Nanobody design against a type I restriction modification DNA specificity domain-containing protein

The target was a type I restriction modification DNA specificity domain-containing protein from an Acidimicrobiaceae bacterium.

Target sequence: MTLLKEFVDIRPGLAMAGRGAGAQPGDWMVRVVDSADIVDDRLHMDGLRNVLIRQSVRTAAHLLEPWDILVTARSPSVKVALVPPGASRTVASTTLLVVRTADAGTGLAHFLWYYLTSSHGRAEVAARYTTTTIPTLSARALGEVPVVVPPPRDLPRFADLVEASTASRDAALEAVHARHDVVRDSVISAIAATDREVG

Starting nanobody, numbered sequentially along its chain: QVQLQESGGGLVQSGGSLRLSCAASRNISSLNGVGWYRQAPGNQRELVASINRYDITYYVDSVKGRFTISRDIAENTVYLQMNSLNPEDTAVYYCKGQVLRDGRLGSYWGKGTQVTVSS

Computed backbone of the complex, before any changes:
């Protein structure tokens, strides 16, 4: 049994202070991920807010990379998401911790996401929040989560399995939602048609 | 401390090939991973491919099947073989070495090498 901190770098999201009076040369327009943008342990890239920030070494160090893992830093719930490829000019807010492996995409991040979203892994994360009125999770506390990582040669296979399983789950959820919408709209249309005929 | 130096960039026609080299000043087997990144004008650096100390590789979708990352421990060098190049591959290519120690990633960047793909 090993600890999460042995495999990853964990840092809080970008603290954004101040307010822009307008664009300046060299400023970045960045997308910002808040904990609310994680739904069902999936990051929703559509509709992320944009913020104008000063370009600096510090700000650049906060840019998200493919397969970064985002974990909620403040309750009420443990949410965990992978950052997909193509998340250019995106940062996490201080509502999140950013978990990064040294070898992006080789399967370790996929395995860790799978573990942390499991019942057992989620319980281990939840146990590390403070017991104060506003429970919070520090990078240090998240690093203390116990993990069992498969041998490195098996990690690419897990990445393949996780991606396939996730795609299948997402497709099924979309189908369920679409079916519900169609049924609901059909029922309402039928009621509206009946009302006109009675009238 | 690790110093990285890229080479092998240049001008190539669409459909052509280039091989980039990233020479390290110290033993590359001590790095947790080495990645190739690229930066087109107006964009941030983006990951292209990576290889870890167990020779497990990763490629972004846009280069998968066309690019191959490898390393030669005896030469302290990481390579990026780039085949079937197209103009969208035009960028400065950077090598990044990473060391994870005590829960912190140390990163070492090369200076970059220009790759230009003409029509």
């Amino acid at each position: 049994m090993t600890l999460l901190k042995e495999f990853v770098d964990i840092r809080p999201g970008l603290a954004m202070a101040g307010r822009g009076a307008g664009a300046q040369p060299g400023d970045w327009m960045v997308r910002v991920v808040d904990s609310a943008d994680i739904v069902d342990d999936r990051l929703h890239m559509d509709g992320l807010r944009n913020v104008l920030i000063r370009q600096s070494v510090r700000t650049a160090a906060h840019l998200l990379e493919p397969w970064d893992i985002l974990v909620t830093a403040r309750s009420p719930s443990v949410k965990v998401a992978l950052v997909p490829p193509g998340a250019s000019r995106t940062v996490a807010s201080t509502t999140l911790l950013v978990v990064r492996t040294a070898d992006a995409g080789t399967g370790l991040a996929h395995f860790l996401w799978y573990y942390l979203t499991s019942s057992h892994g989620r319980a281990e994360v939840a146990a590390r929040y403070t017991t104060t009125t506003i429970p919070t999770l520090s990078a240090r506390a998240l690093g203390e989560v116990p993990v069992v990582v498969p041998p490195p040669r098996d990690l690419p296979r897990f990445a393949d399995l996780v991606e396939a399983s996730t795609a299948s789950r997402d497709a099924a959820l979309e189908a369920v939602h679409a079916r519900h919408d169609v049924v609901r709209d059909s029922v309402i249309s039928a009621i509206a048609a009946t009302d006109r005929e009675v009238g | 401390q690790v110093q990285l130096q890229e080479s092998g960039g240049g001008l190539v026609q669409s459909g052509g090939s280039l091989r980039l080299s990233c020479a390290a000043s110290r033993n590359i087997s001590s790095l947790n991973g080495v990645g190739w990144y690229r930066q087109a004008p107006g964009n941030q650096r983006e990951l292209v491919a990576s290889i870890n100390r167990y020779d497990i590789t990763y490629y972004v979708d846009s280069v998968k099947g066309r690019f191959t990352i490898s390393r030669d421990i005896a030469e302290n060098t990481v390579y990026l073989q780039m085949n079937s190049l197209n103009p969208e591959d035009t960028a400065v290519y950077y090598c990044k070495g990473q060391v994870l120690r005590d829960g912190r990633l140390g990163s070492y960047w090369g200076k970059g090498t220009q790759v230009t793909v003409s029509s």

All structures and binding outcomes here were computed from models of the complex, not measured.

The first trial was G103V in the binder's CDR3, where glycine brushed the target's K5, V8, D9 and I10. The variant was dropped, with far worse predicted binding. It had no reliable docked position, so no new contacts could be read. A branched side chain probably lacked room so close to the target, or strained the loop.

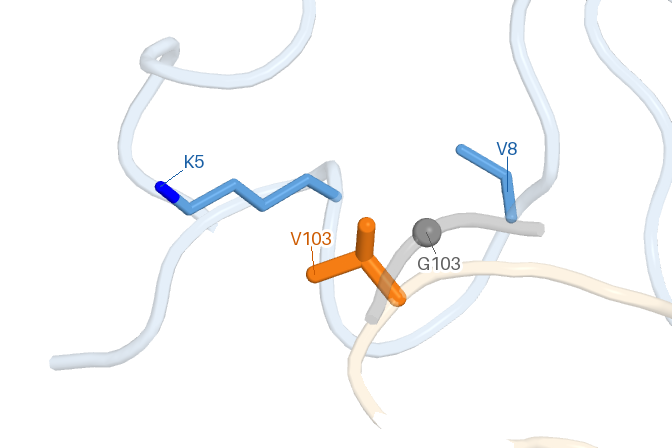
G103V overlaid on the earlier pose near target K5 and V8, with the old side chain gray, the new one orange and target residues blue. In every panel, a dashed line is a polar contact in that particular model; the text counts only contacts that most of the models share.

The binder was next altered by I56V/Y58N/L105I. In CDR2, I56 lay against the target's T106, P152 and P156, and Y58 against W67 and G105. In CDR3, L105 touched target D9, R100 and A102, its backbone hydrogen-bonding to D9. The modelled grip loosened sharply, and the starting design stayed. No dependable pose emerged. Shrinking both CDR2 side chains may have removed needed surface, but the swaps were not separated.

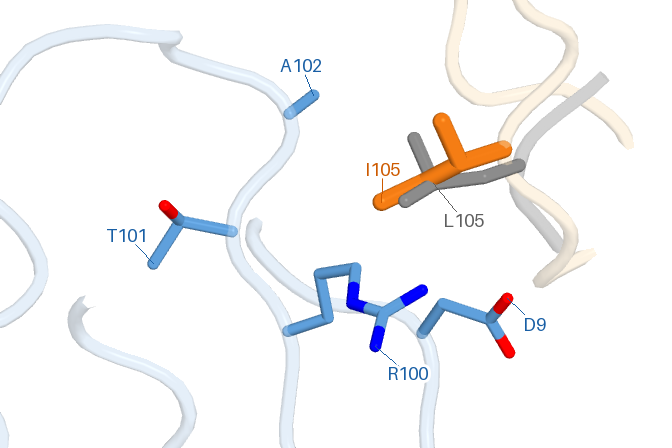
L105I beside target D9, R100, T101 and A102.

The third trial, G33A/R53K/L105I, changed a CDR1 glycine that grazed target A102, a CDR2 arginine with no lasting contact, and the same leucine. With these swaps the binder was predicted to bind far more tightly, and this became the working design. I105 kept the leucine's contacts and added target T101, A33 lightly reached A102 and D103, and K53 stayed free. The binder's N52 also gained a hydrogen bond to target T106. A closer fit along the target's 101–106 loop was a plausible cause, though no single swap could be credited. The result pointed to the CDR2 swaps as the previous trial's problem.

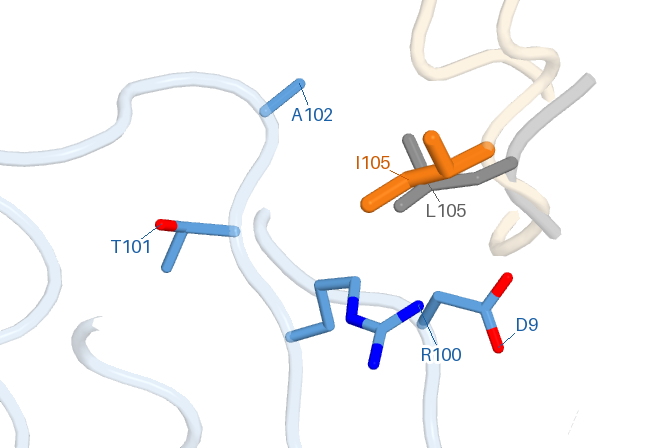
L105I among target D9, R100, T101 and A102.

Then came N32D, at a CDR1 residue resting on target A102. Predicted affinity rose, and the swap joined the working design. D32 only skimmed target A102 and D103, while the neighboring A33 settled against D103. The binder lost N52's bond to T106 and Y58's contact with W67. These contacts did not explain the gain, especially with one acid now near another.

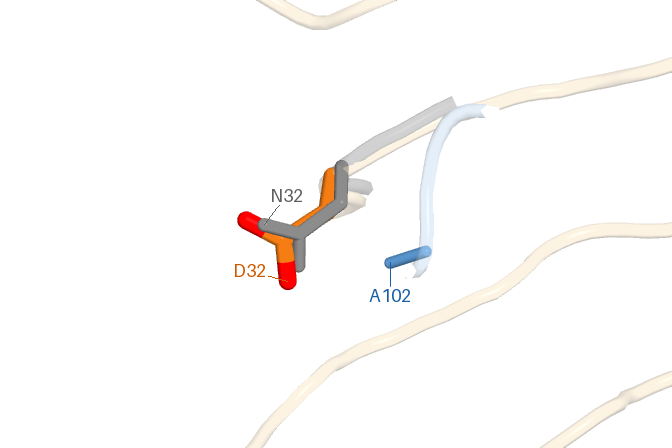
N32D next to target A102.

S50G/I56L/L100I changed three contact residues. The binder's S50 hydrogen-bonded to the backbone of target A104, I56 met T106 and both prolines, and L100 in CDR3 covered F7 and V8. Judged against the working design, the set gave much weaker predicted binding and no trustworthy pose. Losing the serine hydroxyl or moving the branch at position 100 could each have spoiled the fit.

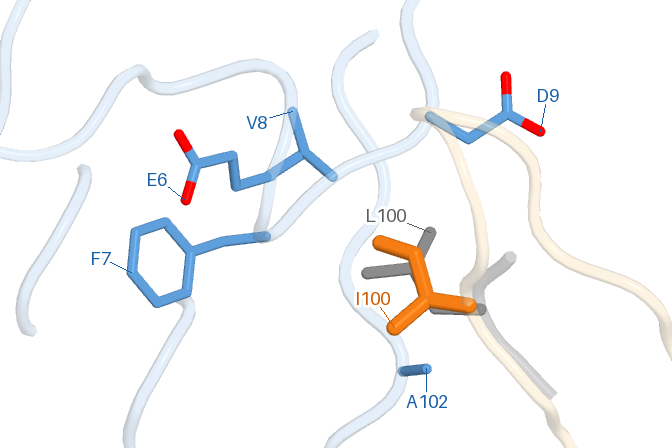
L100I near target E6, F7, V8, D9 and A102.

In D32I/A33F/I56E/Y58N, the binder's D32 lay lightly by target A102 and D103, A33 against D103, I56 on T106 and the prolines, and Y58 on G105. The variant was discarded, being predicted to bind far worse, and the model could not place it with confidence. Possible causes included crowding by phenylalanine, a charge on the nonpolar proline patch and loss of the tyrosine ring.

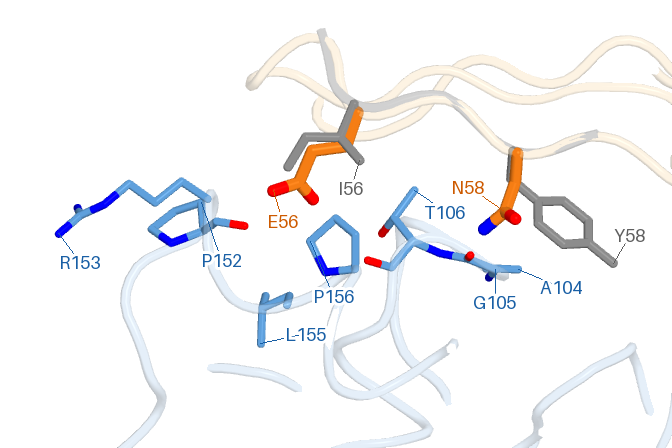
I56E and Y58N overlaid on the earlier pose, near target A104, G105, T106, P152 and P156.

The binder was then given Y54S/K96F/Q98M. Y54 in CDR2 leaned on target P152, while in CDR3, K96 formed a salt bridge with E65 and Q98 touched A102. The computed grip slackened greatly, leaving no settled pose, and the working design stood. Serine could offer the proline little surface and phenylalanine could not pair with glutamate, though neither effect was isolated.

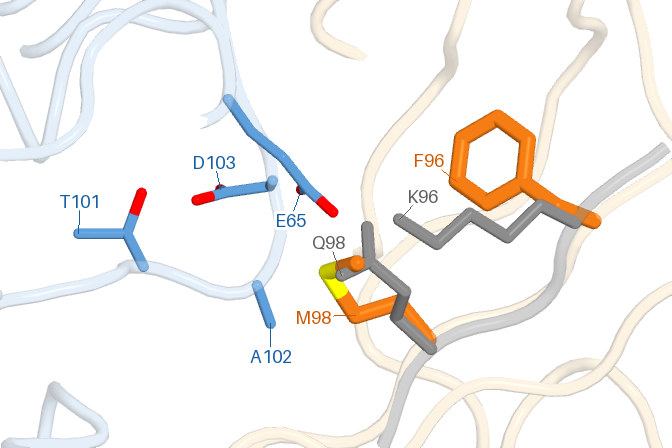
Q98M and K96F overlaid on the earlier pose, near target E65, T101, A102 and D103.

Y54F/G103S/I105V revisited the tyrosine on target P152, the glycine near K5, and the isoleucine against D9, R100, T101 and A102. With these swaps the binder was predicted to bind about as before, and they were not carried forward. F54 still met P152, suggesting that the hydroxyl was dispensable. S103 touched K5 and hydrogen-bonded to its backbone, so a small polar residue could fit there. V105 kept the backbone bond but lost T101. Elsewhere, the binder's R104 lost a backbone bond to target I10, while N52 regained T106 and Y58 regained W67. Gains and losses may have cancelled.

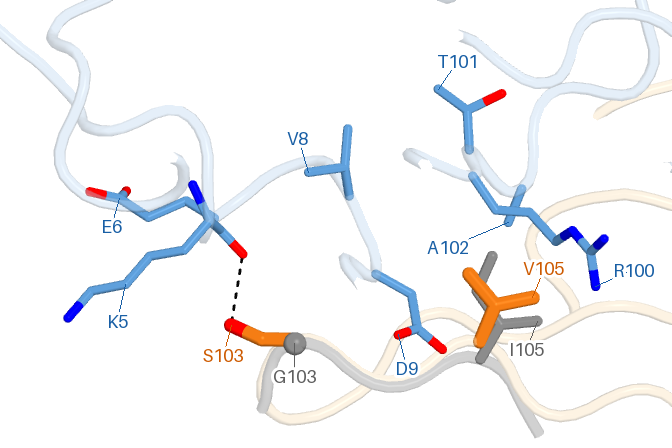
I105V and G103S with target K5, V8, D9, R100, T101 and A102.

A33L/S50Y/Y58V/R104Y replaced binder residues contacting target D103, A104 and G105, respectively, plus a CDR3 arginine. That arginine formed a salt bridge with target D9 and hydrogen-bonded to the I10 backbone, despite the like charge of R11 nearby. Predicted affinity fell steeply, and the set was rejected without a credible pose. Larger residues at 33 and 50 may have crowded the target loop, and tyrosine could not replace the salt bridge.

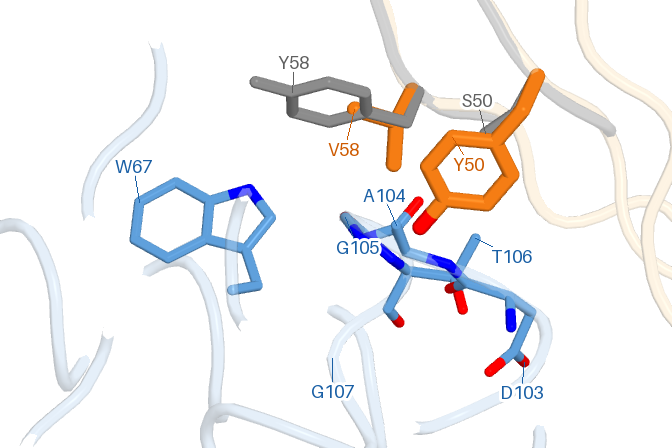
Y58V and S50Y overlaid on the earlier pose, near target W67, D103, A104, G105 and T106.

A33L/S50G/N52P/Y54L again changed the binder's contacts with target D103, A104 and P152, and included N52, which touched and hydrogen-bonded to D103. Relative to the working design, computed binding was greatly diminished and the docking was uncertain. Proline could not supply asparagine's hydrogen bond and may have bent CDR2, but any of the swaps could have contributed.

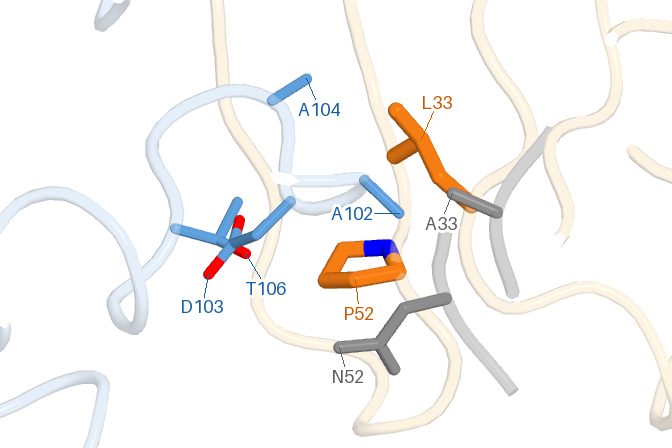
N52P and A33L beside target A102, D103, A104 and T106.

Q98A alone shortened the CDR3 glutamine lying against target A102. The variant brought no clear gain or loss in predicted binding, and the working design was unchanged. Alanine kept only a faint touch on A102, suggesting that the glutamine's contact contributed little.

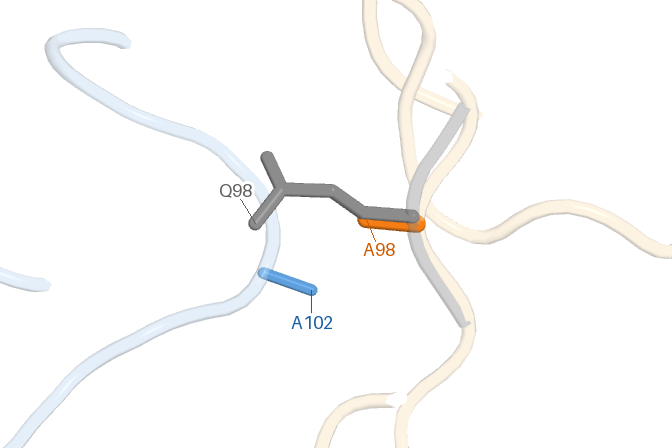
Q98A beside target A102.

The binder was next altered by D55G/I56L/Q98A/S107N. Neither D55 in CDR2 nor S107 in CDR3 had a stable contact, whereas I56 met target T106, P152 and P156, and Q98 met A102. The predicted grip tightened, and all four swaps entered the working design. L56 kept T106 and P156 but left P152, A98 grazed A102, and G55 and N107 stayed clear. The binder's Y58 gained target A104, while K96 lost its salt bridge with E65. Glycine may have let CDR2 settle differently, but the contacts did not clearly account for the gain. Leucine was evidently acceptable at 56, shifting suspicion for the fifth trial toward S50G or L100I.

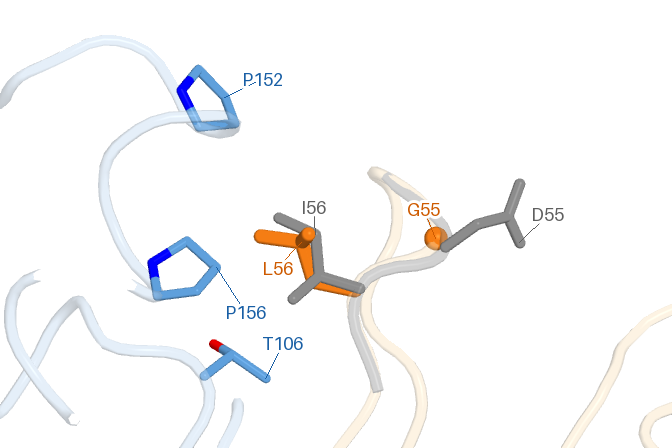
I56L and D55G near target T106, P152 and P156.

Y58N/L100E/G103N/I105L followed. The binder's Y58 now hydrogen-bonded to target W67 and lay on A104 and G105. L100 covered F7 and V8, G103 skimmed K5 and V8 through I10, and I105 met D9, R100, T101 and A102. The variant was expected to bind much more loosely and was set aside with no convincing pose. Glutamate probably suited the hydrophobic F7 and V8 poorly, and the tyrosine ring was lost once more.

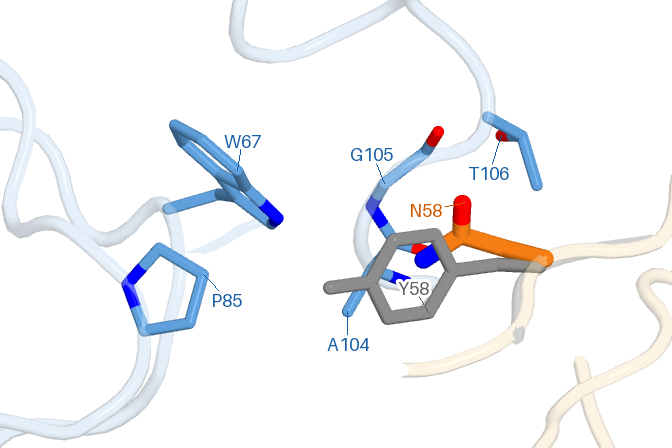
Y58N overlaid on the earlier pose, near target W67, P85, A104, G105 and T106.

Y54M/G103R/R104F/I105K replaced the ring on target P152 and the CDR3 stretch running along D9 and I10, including the arginine paired with D9. Modelled affinity dropped heavily, no pose was reliable, and the working design remained. Besides removing that salt bridge, the swaps put a long side chain in glycine's place and a lysine near target R100, all plausible liabilities.

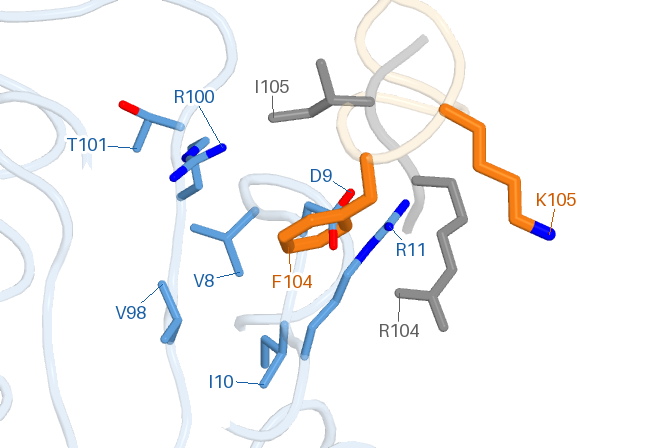
I105K and R104F overlaid on the earlier pose, near target D9, I10, R11, R100 and T101.

A33G/L56I/A98Q/I105L restored four starting residues. A33 had been against target D103, L56 against T106 and P156, A98 just by A102, and I105 against D9, R100, T101 and A102. Compared with the working design, predicted binding was far weaker, and the reversions were not kept. I56 regained P152 and Q98 hydrogen-bonded to the D103 backbone, but G33 only grazed D103, L105 lost T101, and the binder's D32 lost its hold on A102. Since Q98A alone had been neutral, the loss more likely came from 33, 56 or 105.

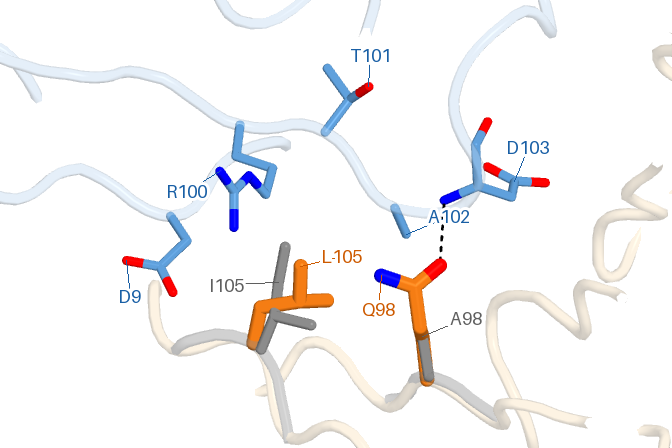
I105L and A98Q with target D9, R100, T101, A102 and D103.

The best design came from the twelfth trial. It carried N32D/G33A/R53K/D55G/I56L/Q98A/L105I/S107N, had a confidently modelled interface, and was predicted to bind far better than the start.

Final sequence: QVQLQESGGGLVQSGGSLRLSCAASRNISSLDAVGWYRQAPGNQRELVASINKYGLTYYVDSVKGRFTISRDIAENTVYLQMNSLNPEDTAVYYCKGAVLRDGRIGNYWGKGTQVTVSS

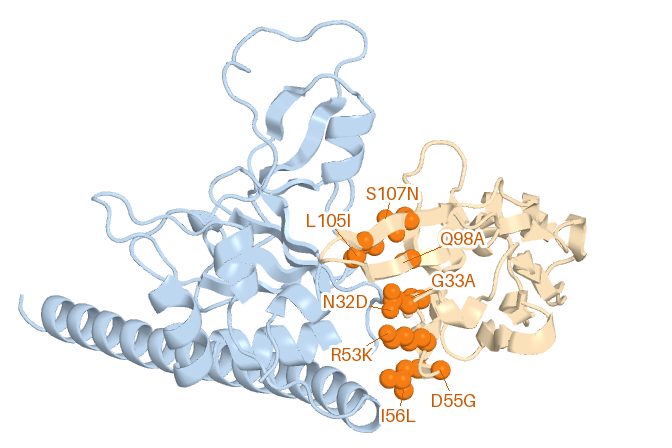
The final complex, with the target pale blue, the binder pale orange and side chains differing from the start shown as orange spheres.

The predictions favored a close fit along the target's 101–106 loop. On the binder, that meant aspartate at 32, the only swap to help on its own, a small alanine at 33, N52 hydrogen-bonding to target D103, and tyrosine at 58 reaching W67, A104 and G105. The target's proline patch suited an aromatic ring at binder position 54 and a branched nonpolar residue at 56. In CDR3, the favored arrangement placed L100 on target F7 and V8, R104 against D9, and isoleucine at 105, bonding through its backbone to D9 and reaching T101. Framework Q44 added contacts with target S88 and R89, though it was never varied.

The predictions argued against valine at binder position 103, where only glycine and serine were tolerated. Bulk at 33, charges at 56, 100 or 105, nonaromatic residues at 54, and any replacement of S50, N52, Y58, L100 or R104 appeared only in much poorer variants. Those swaps always came in groups, so each remained a suspected liability rather than an established one.